# Side-chain swaps in a nanobody designed against beta-barrel assembly-enhancing protease

The target is beta-barrel assembly-enhancing protease, possibly a single domain of it.

Target sequence: MSGDEFRTPEERGEHVYELLERGRALLAAGDFMAAQVPLERARRLEPDKSSIREALGRAYFRSGRFEEAREEFAAVVERYPVDDYAHYCLGRAAEKTGRHLEARRHAALAACMRPDRADYRAFLERLRAS

Starting nanobody sequence: EVQLVESGGGLVQAGGSLGLSCSASGLISGIYDTGWYRQAPGKQREFVARISFRDSIYYADTVKGRFTISRDNAKNTVYLQMNSLKPEDTAVYYCSSSDWLDPNYWGQGTLVTVSS

Here is the predicted structure of the unmutated complex.
Amino acid sequence: MSGDEFRTPEERGEHVYELLERGRALLAAGDFMAAQVPLERARRLEPDKSSIREALGRAYFRSGRFEEAREEFAAVVERYPVDDYAHYCLGRAAEKTGRHLEARRHAALAACMRPDRADYRAFLERLRAS
Amino acid sequence: EVQLVESGGGLVQAGGSLGLSCSASGLISGIYDTGWYRQAPGKQREFVARISFRDSIYYADTVKGRFTISRDNAKNTVYLQMNSLKPEDTAVYYCSSSDWLDPNYWGQGTLVTVSS
């Protein structure tokens, strides 16, 4: 699909939605490498759409591409700095890439935003113990 | 750790209905996506349905329109309502849960047999 040219913005938006949903279905099926293909195409068409970035970050993380995952989650956090789950995901990717101060910072933010989430607290405690 | 327990399996005639449930216990605060997979004898485990914590729902093409997934957050339970059952739906059904970033937790499975 090298010809991503569209007659209208609405036609492009419909195609991006189809790509995103294809990627999400592949993620749901556990096909993390395969999910990257439609998601990377969707990102090329709408680079600032945080739902695409989140899905792609998940695909990268689950396939061991932690630097790429971190970049995607960082983009979500930059756009939506009060998204507690995006902070948690960014913290997890930062940990995997050896960025310990970044990991603690974002883990702490997630835990602060959602103190009812024991998994956020457990992650933060693990980082502080290491 | 999260422990997942499936229930509701059994024998049902073709065209019938059956409801499965998946209850979570242990460190359950990290349940984001919960789904159902199935494995028929001699076949690979296959995706059936998934519900995210943001309530996005996904189905395999083979079950769309017949199966419905839902969640009761107060009970930490996910349900799979199976209608218009066919003999090819016969399988062990597994509940699986994930925080999107870690490998899935799996239940022990519950057998569904659909007689022709």

All structures and outcomes below are predictions from a structural model, and none has been verified by measurement.

## CDR2 and the neighbouring loops

Step 1 applies G30T/F53I/Y58N to the starting nanobody, and the variant ranks far lower than this parent. In the parent's CDR2, Phe53 rests against target Tyr85 and Tyr58 against target Arg24 and Ala28, while Gly30 in CDR1 has no stable contact. The variant cannot be placed reliably on the target. Removing two aromatic rings plausibly costs packing surface, though the swaps cannot be judged separately.

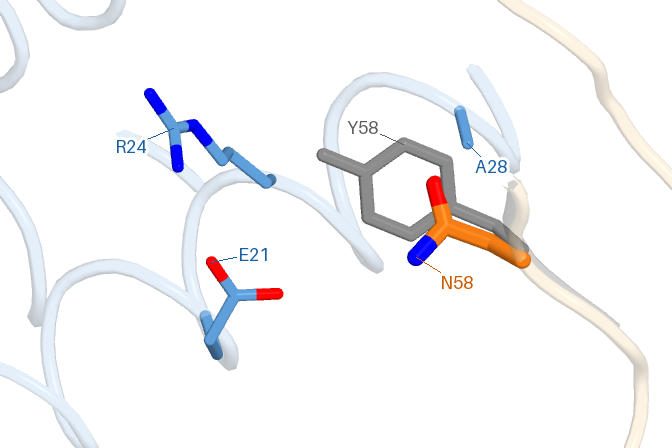
Y58N, overlaid on the parent's pose, is shown near target Glu21, Arg24 and Ala28, with the old side chain gray, the new one orange and target residues blue. Each close-up shows one of several predicted models, with close polar atoms joined by dashes; a bond that most other predictions lack is treated as absent in the text.

In step 2, Y32P/Y58R/L101F is expected to reduce affinity sharply. Binder Leu101, in CDR3, sits among target Phe61, Phe73, Cys89 and Arg92, a largely hydrophobic pocket that may not accommodate a rigid phenyl ring. Arginine at binder position 58 would also bring positive charge near target Arg24, and proline could distort CDR1. No dependable pose emerges to distinguish these possibilities.

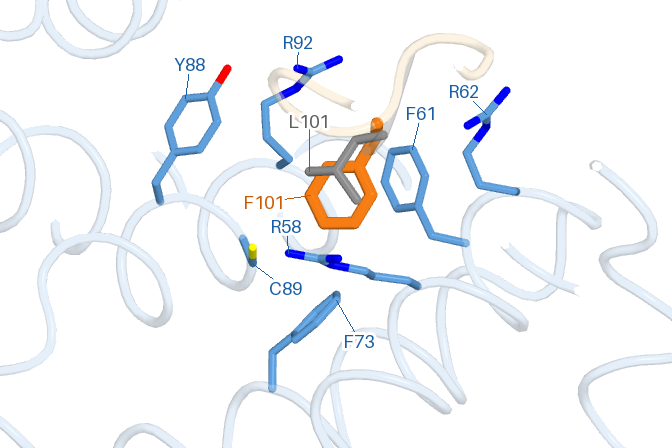
L101F is shown among target Phe61, Phe73, Cys89 and Arg92.

Step 3, Y32H/Y58R/S98D, ranks lower. In the parent, binder Tyr32 only grazes target Arg117 and Asp119, and binder Ser98 only brushes target Arg62. The swap at Tyr58 thus removes the one substantial contact of the three and is a reasonable suspect, but the variant's placement is uncertain.

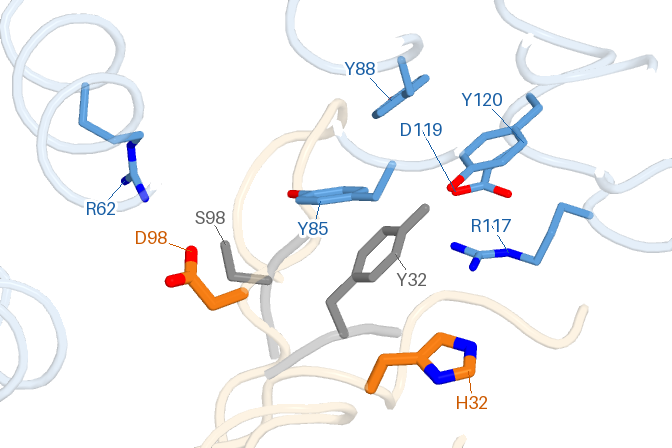
Y32H/S98D is overlaid on the parent's pose near target Arg62, Arg117 and Asp119.

Step 4 makes the single CDR2 swap R50H, and predicted binding is improved. Arginine simply lies against target Ala28, whereas histidine keeps that contact and adds a hydrogen bond to the alanine's backbone. A compact polar ring seems well suited to a residue that offers only a methyl group and main-chain atoms. Elsewhere, binder Tyr58 and Asn104 gain hydrogen bonds to target Glu21 and Arg62, respectively, and binder Trp100 reaches target Cys89. Binder Arg54 loses its salt bridge to target Asp83. This variant becomes the parent.

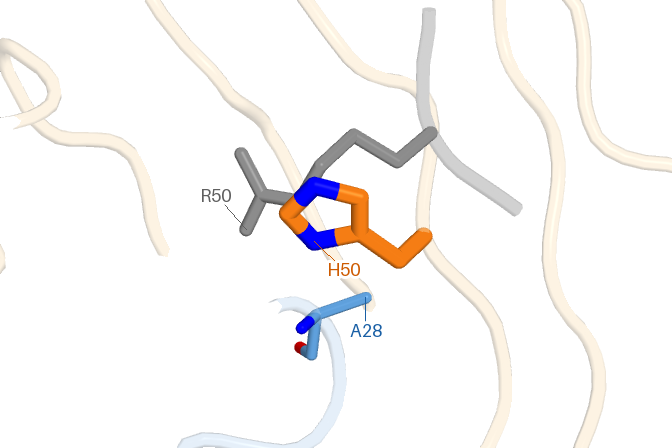
R50H is shown beside target Ala28.

## CDR1 and CDR3 around target Asp119 and Tyr85

With I28V/D33T/P103W in step 5, the modelled interface deteriorates severely. Binder Ile28 contacts target Ala118 and Asp119, binder Asp33 forms a salt bridge with target Arg58, and binder Pro103 lies at the edge of target Arg62. The model finds no convincing arrangement for the variant. Threonine cannot supply the charge for the salt bridge, and exchanging proline for a bulky tryptophan may reshape CDR3.

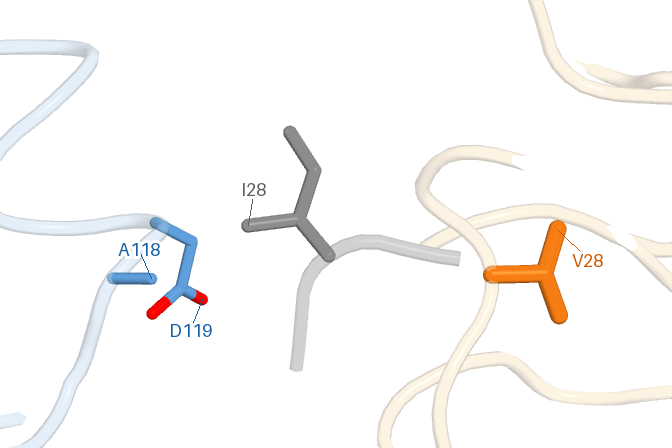
I28V is overlaid on the parent's pose beside target Ala118 and Asp119.

Step 6 introduces S29D/Y32F/H50R and ranks far lower. Binder Ser29 hydrogen-bonds to target Asp119, so an aspartate there would put two negative charges together. H50R undoes the gain of step 4, while binder Tyr32 has no lasting contact to lose. The first and third swaps are the likelier causes, although no reliable pose supports that reading.

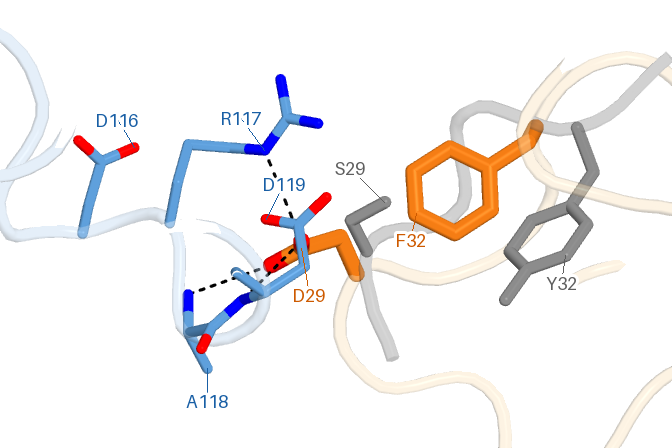
S29D/Y32F is shown near target Asp116, Arg117, Ala118 and Asp119.

For S29T/D99F/L101F, in step 7, predicted binding is greatly reduced. Binder Asp99 hydrogen-bonds to target Tyr88 but also lies near the like charge of target Asp119. Phenylalanine would remove both the bond and the repulsion while adding bulk. A second new ring replaces binder Leu101 at the pocket, and threonine adds a methyl group where binder Ser29 meets target Asp119. Crowding is plausible, but the variant's contacts remain unresolved.

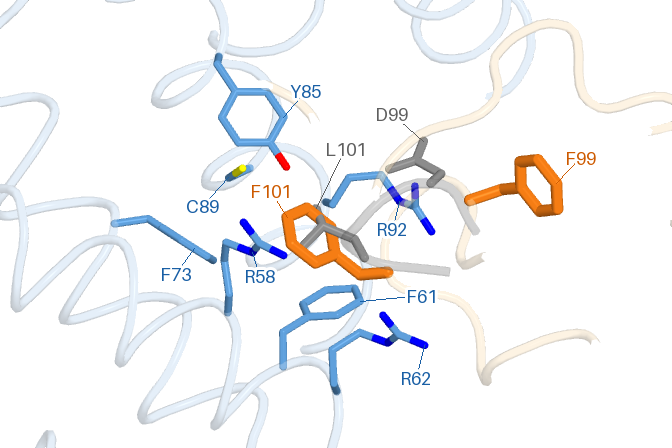
D99F/L101F is shown with target Phe61, Phe73, Tyr85, Cys89 and Arg92.

Step 8, I28T/Y32N/W100I, is expected to enhance affinity greatly. Binder Trp100 lies against target Arg58, Tyr85 and Cys89, with a backbone hydrogen bond to Arg58. Isoleucine instead fits against target Tyr85 and Tyr88, and the backbone bond moves to target Arg92. In CDR1, Thr28 keeps the contacts with target Ala118 and Asp119, Asn32 makes no stable contact, and Ser29 gains a bond to the backbone of target Asp119.

The contacts change most at binder position 100, which suggests that a smaller branched side chain seats CDR3 better, though its contribution is not isolated. All three swaps pass into the new parent.

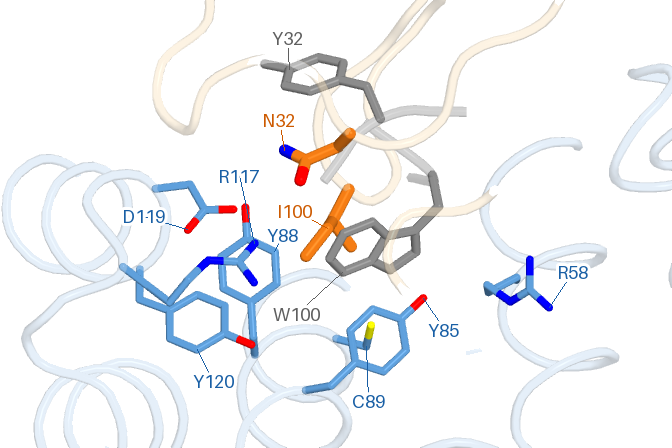
Y32N/W100I is shown with target Arg58, Tyr85, Tyr88, Arg117 and Asp119.

## CDR2 and the framework at target Ala28 and Ala29

Step 9 brings N32K/F53L/Y58G, which ranks far below the parent. Binder Tyr58 covers target Arg24, Ala25 and Ala28 along a helix, and glycine has no side chain to do the same. Leucine removes the binder ring facing target Tyr85, while lysine replaces an asparagine with no steady partner. Lost packing is a likely explanation, although the model settles on no clear pose.

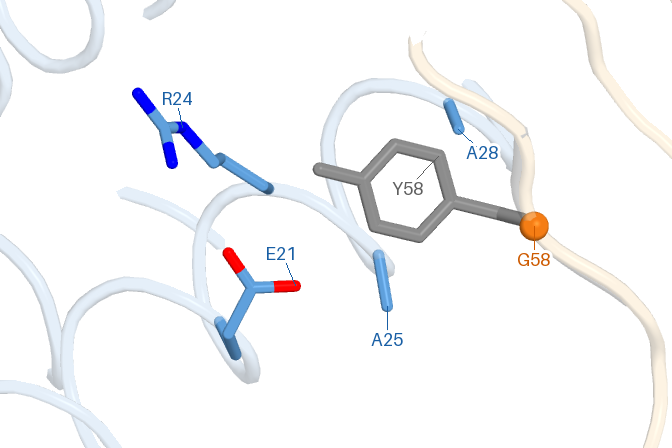
Y58G is overlaid on the parent's pose beside target Glu21, Arg24, Ala25 and Ala28.

In step 10, N32Y/H50Y/Y58L causes the modelled interface to deteriorate markedly. New hydrogen bonds do form, from binder Tyr32 to target Arg117 and Asp119 and from binder Tyr50 to target Arg58. However, Tyr50 lacks histidine's bond to the backbone of target Ala28, and binder Leu58 touches target Arg24 and Ala25 without reaching Ala28.

In the binder framework, Tyr37 loses its bond to the backbone of target Ala29, and Phe47 loses contact with the same residue. Binder Thr28 also leaves target Ala118, and binder Asp99 approaches the like charge of target Asp119. The added bonds apparently do not compensate for a looser fit elsewhere.

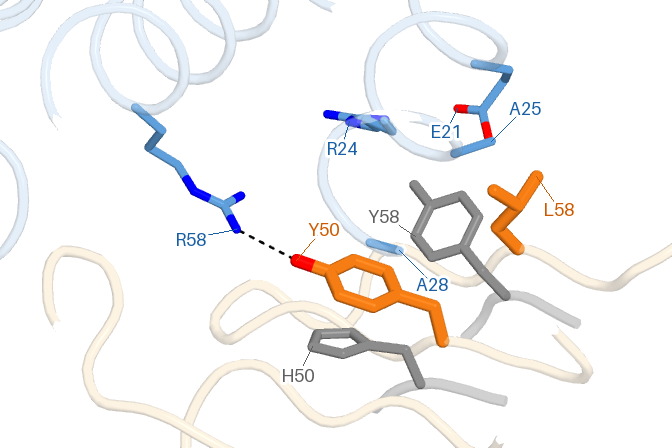
H50Y/Y58L is shown with target Arg24, Ala25, Ala28 and Arg58.

Step 11 is D55G alone, and predicted binding is essentially unchanged. Neither aspartate nor glycine at this CDR2 position engages the target consistently. Two hydrogen bonds disappear elsewhere, from binder Ser29 to the backbone of target Asp119 and from binder Tyr37 to the backbone of target Ala28, so these two appear dispensable. The parent is retained.

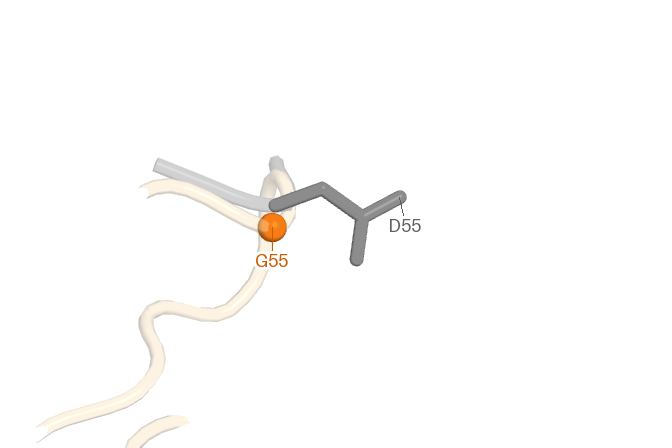
D55G is shown with no target residue close enough to draw.

H50R/Y58D/I100W, in step 12, is expected to reduce affinity substantially. It restores two starting residues, giving up the histidine that bonds to target Ala28 and the isoleucine that meets target Tyr85 and Tyr88. It also replaces the broad ring of binder Tyr58 with a short, charged side chain. With no trustworthy pose, the loss cannot be divided among the three.

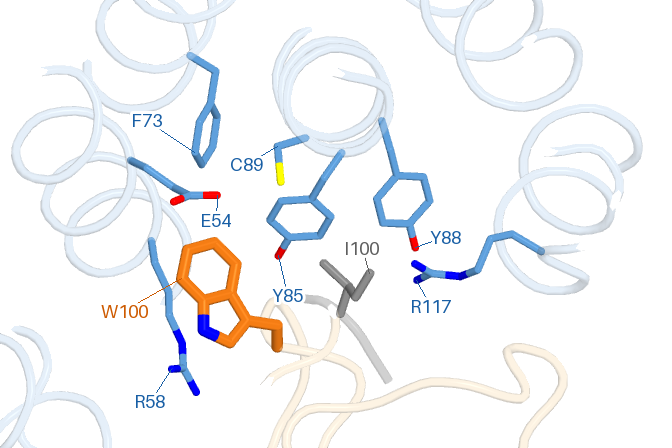
I100W is shown among target Arg58, Tyr85, Tyr88 and Cys89.

Step 13, F53I/I100V/D102E, ranks much lower. Most local contacts survive: binder Ile53 touches target Tyr85 and now Arg117, and binder Val100 keeps the partners of isoleucine. Binder Glu102 preserves the salt bridge to target Arg92 but lacks the backbone hydrogen bond to target Arg62. Farther away, binder Tyr37 and His50 lose their bonds to the backbone of target Ala29 and Ala28, respectively. Even modest changes in side-chain shape may therefore shift how the whole nanobody sits.

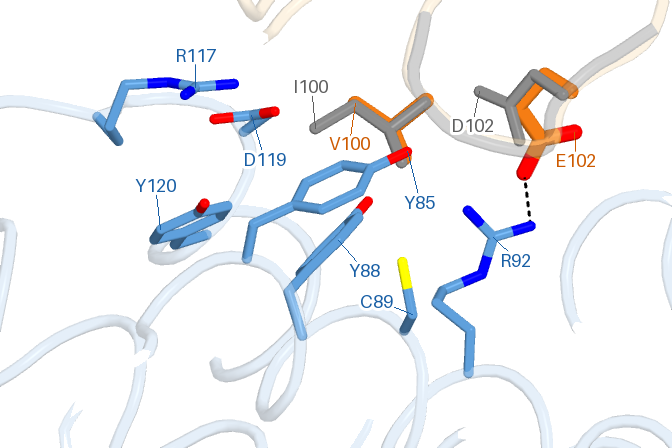
I100V/D102E is shown with target Tyr85, Tyr88, Cys89 and Arg92.

Step 14 makes H50R by itself, and predicted binding is strongly reduced. Arginine still touches target Ala28 but makes no hydrogen bond to its backbone. Binder Tyr37 loses its bond to the backbone of target Ala29, and binder Ser29 loses both bonds to target Asp119. Together with step 4, this isolates a preference for histidine over arginine in two backgrounds. Steps 10, 13 and 14 all lose the His50 bond to target Ala28 and the Tyr37 bond to target Ala29, suggesting that the pair anchors this side of the binder.

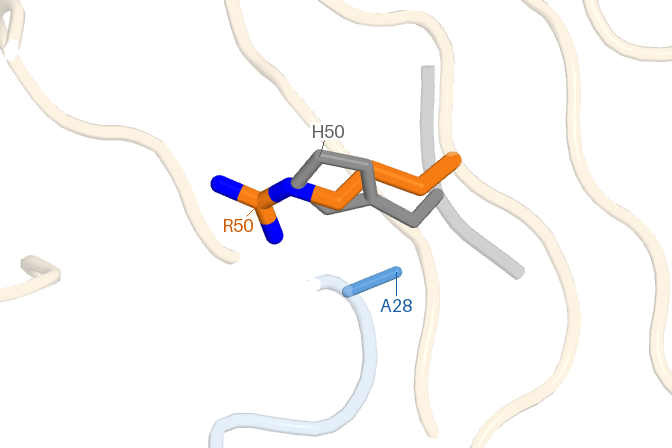
H50R is shown beside target Ala28.

## CDR3 and the rim around target Tyr85

The modelled interface deteriorates sharply in step 15, with S29D/Y58F/L101V. The parent's Leu101 contacts target Arg58, Phe61, Phe73, Cys89 and Arg92, and the shorter valine may underfill this pocket. Aspartate at binder position 29 again risks repelling target Asp119, while Y58F keeps the ring and removes only its hydroxyl. The variant has no well-defined placement, so these remain inferences from the parent.

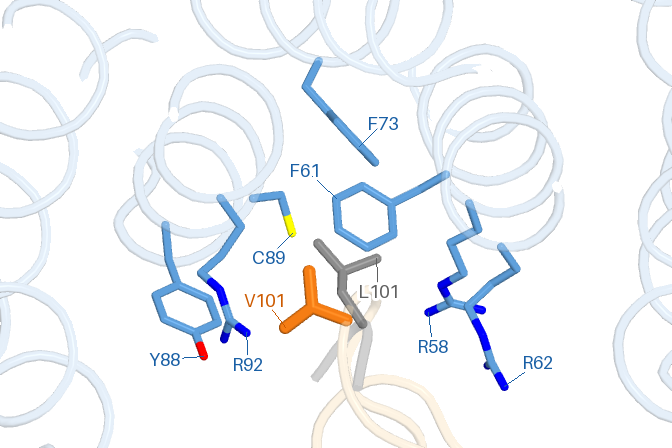
L101V is shown among target Arg58, Phe61, Phe73, Cys89 and Arg92.

Step 16 applies S29G/I100P/L101G and ranks far lower. The glycines remove the hydroxyl that faces target Asp119 and the leucine that fills the pocket. Proline constrains the CDR3 backbone where binder Ile100 meets target Tyr85, Tyr88 and Arg92. The model cannot place this variant with confidence, consistent with the loss of much of the loop's hydrophobic surface.

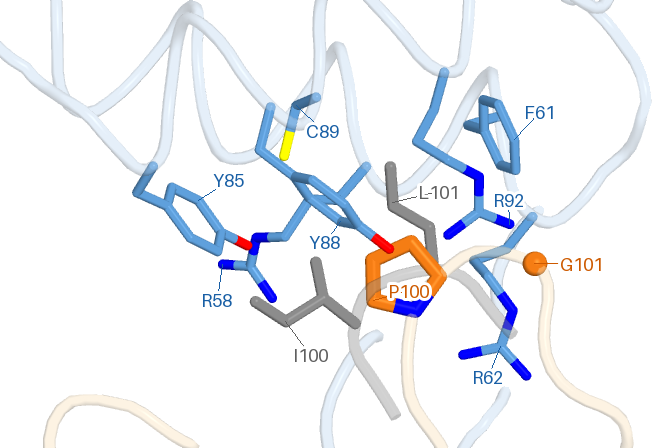
I100P/L101G is overlaid on the parent's pose near target Phe61, Tyr85, Tyr88 and Arg92.

In step 17, F53W/I57T/D99G is expected to enhance affinity. Binder Trp53 lies against target Tyr85 as phenylalanine does, and binder positions 57 and 99 have no stable contact before or after. The only bonds lost are the two that seemed dispensable in step 11, and the contacts do not explain the gain. The larger ring may cover the tyrosine better, or glycine may help by removing an acid that in some earlier designs lies near target Asp119. All three swaps are carried forward.

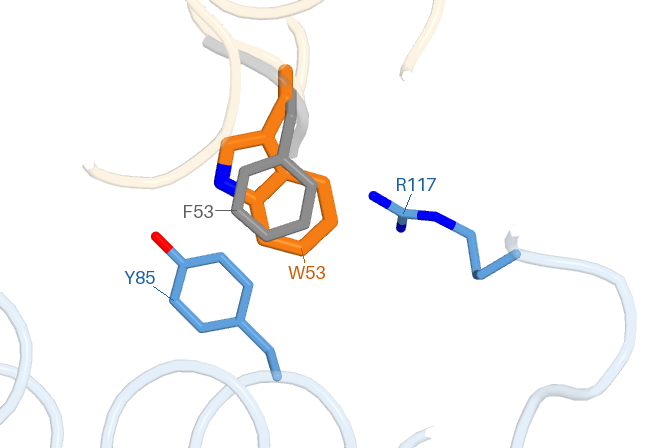
F53W is shown with target Tyr85 and Arg117.

With G30S/W53F/N104D in step 18, predicted binding is reduced. Binder Ser30, like glycine, has no steady partner, and binder Phe53 touches target Arg117 as well as Tyr85. Binder Asp104 turns a hydrogen bond with target Arg62 into a salt bridge. Against these apparent gains, framework Tyr37 and Phe47 lose packing on target Ala29 and Ala28, respectively. The result fits a preference for tryptophan at position 53 without proving it, and the parent is kept.

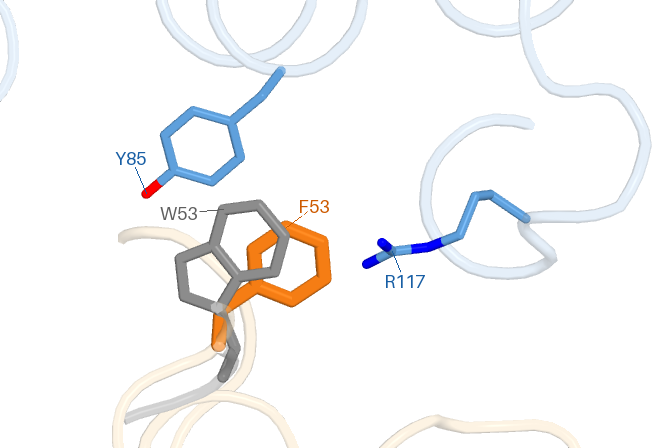
W53F is shown with target Tyr85 and Arg117.

## The complete interface

The best design overall comes from step 17. It carries I28T/Y32N/R50H/F53W/I57T/D99G/W100I, ranks far higher than the starting nanobody and has a confidently predicted interface.

Final sequence: EVQLVESGGGLVQAGGSLGLSCSASGLTSGINDTGWYRQAPGKQREFVAHISWRDSTYYADTVKGRFTISRDNAKNTVYLQMNSLKPEDTAVYYCSSSGILDPNYWGQGTLVTVSS

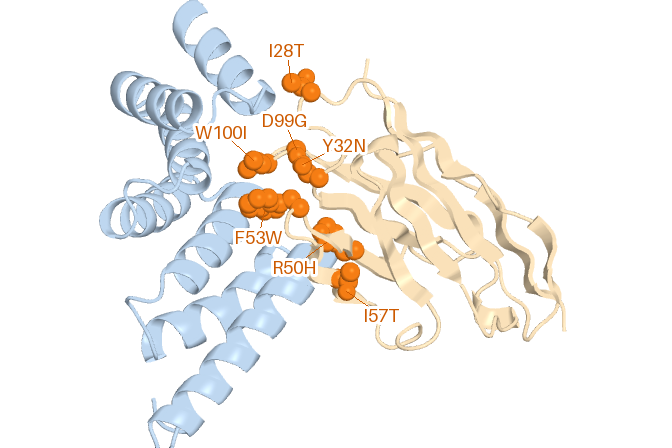
The final complex is shown with the target pale blue, the binder pale orange and side chains that differ from the start as orange spheres.

At target Ala28 and Ala29, the predictions favor close packing combined with hydrogen bonds to the backbone. Binder His50 is the best-supported choice, assisted by framework Tyr37 and Phe47, with Tyr58 covering the adjacent helix. Every variant that replaces Tyr58 ranks lower, though each also carries other swaps.

In CDR3, the predictions favor medium-sized aliphatic side chains: Ile100 against target Tyr85 and Tyr88, and Leu101 in the pocket around target Phe61, Phe73 and Cys89. Beside them, binder Asp102 pairs with target Arg92, and binder Asn104 hydrogen-bonds to target Arg62. A large aromatic at binder position 53 appears to suit target Tyr85, while the small binder residues Thr28 and Ser29 fit target Ala118 and Asp119. These preferences rest on combined swaps and are less certain.

The predictions disfavor arginine at binder position 50 and, more tentatively, acidic side chains near target Asp119, larger or smaller replacements for binder Leu101, and loss of the rings at binder positions 53 and 58. In these models, an extra hydrogen bond or salt bridge does not pay off when the fit against the target's two alanines loosens.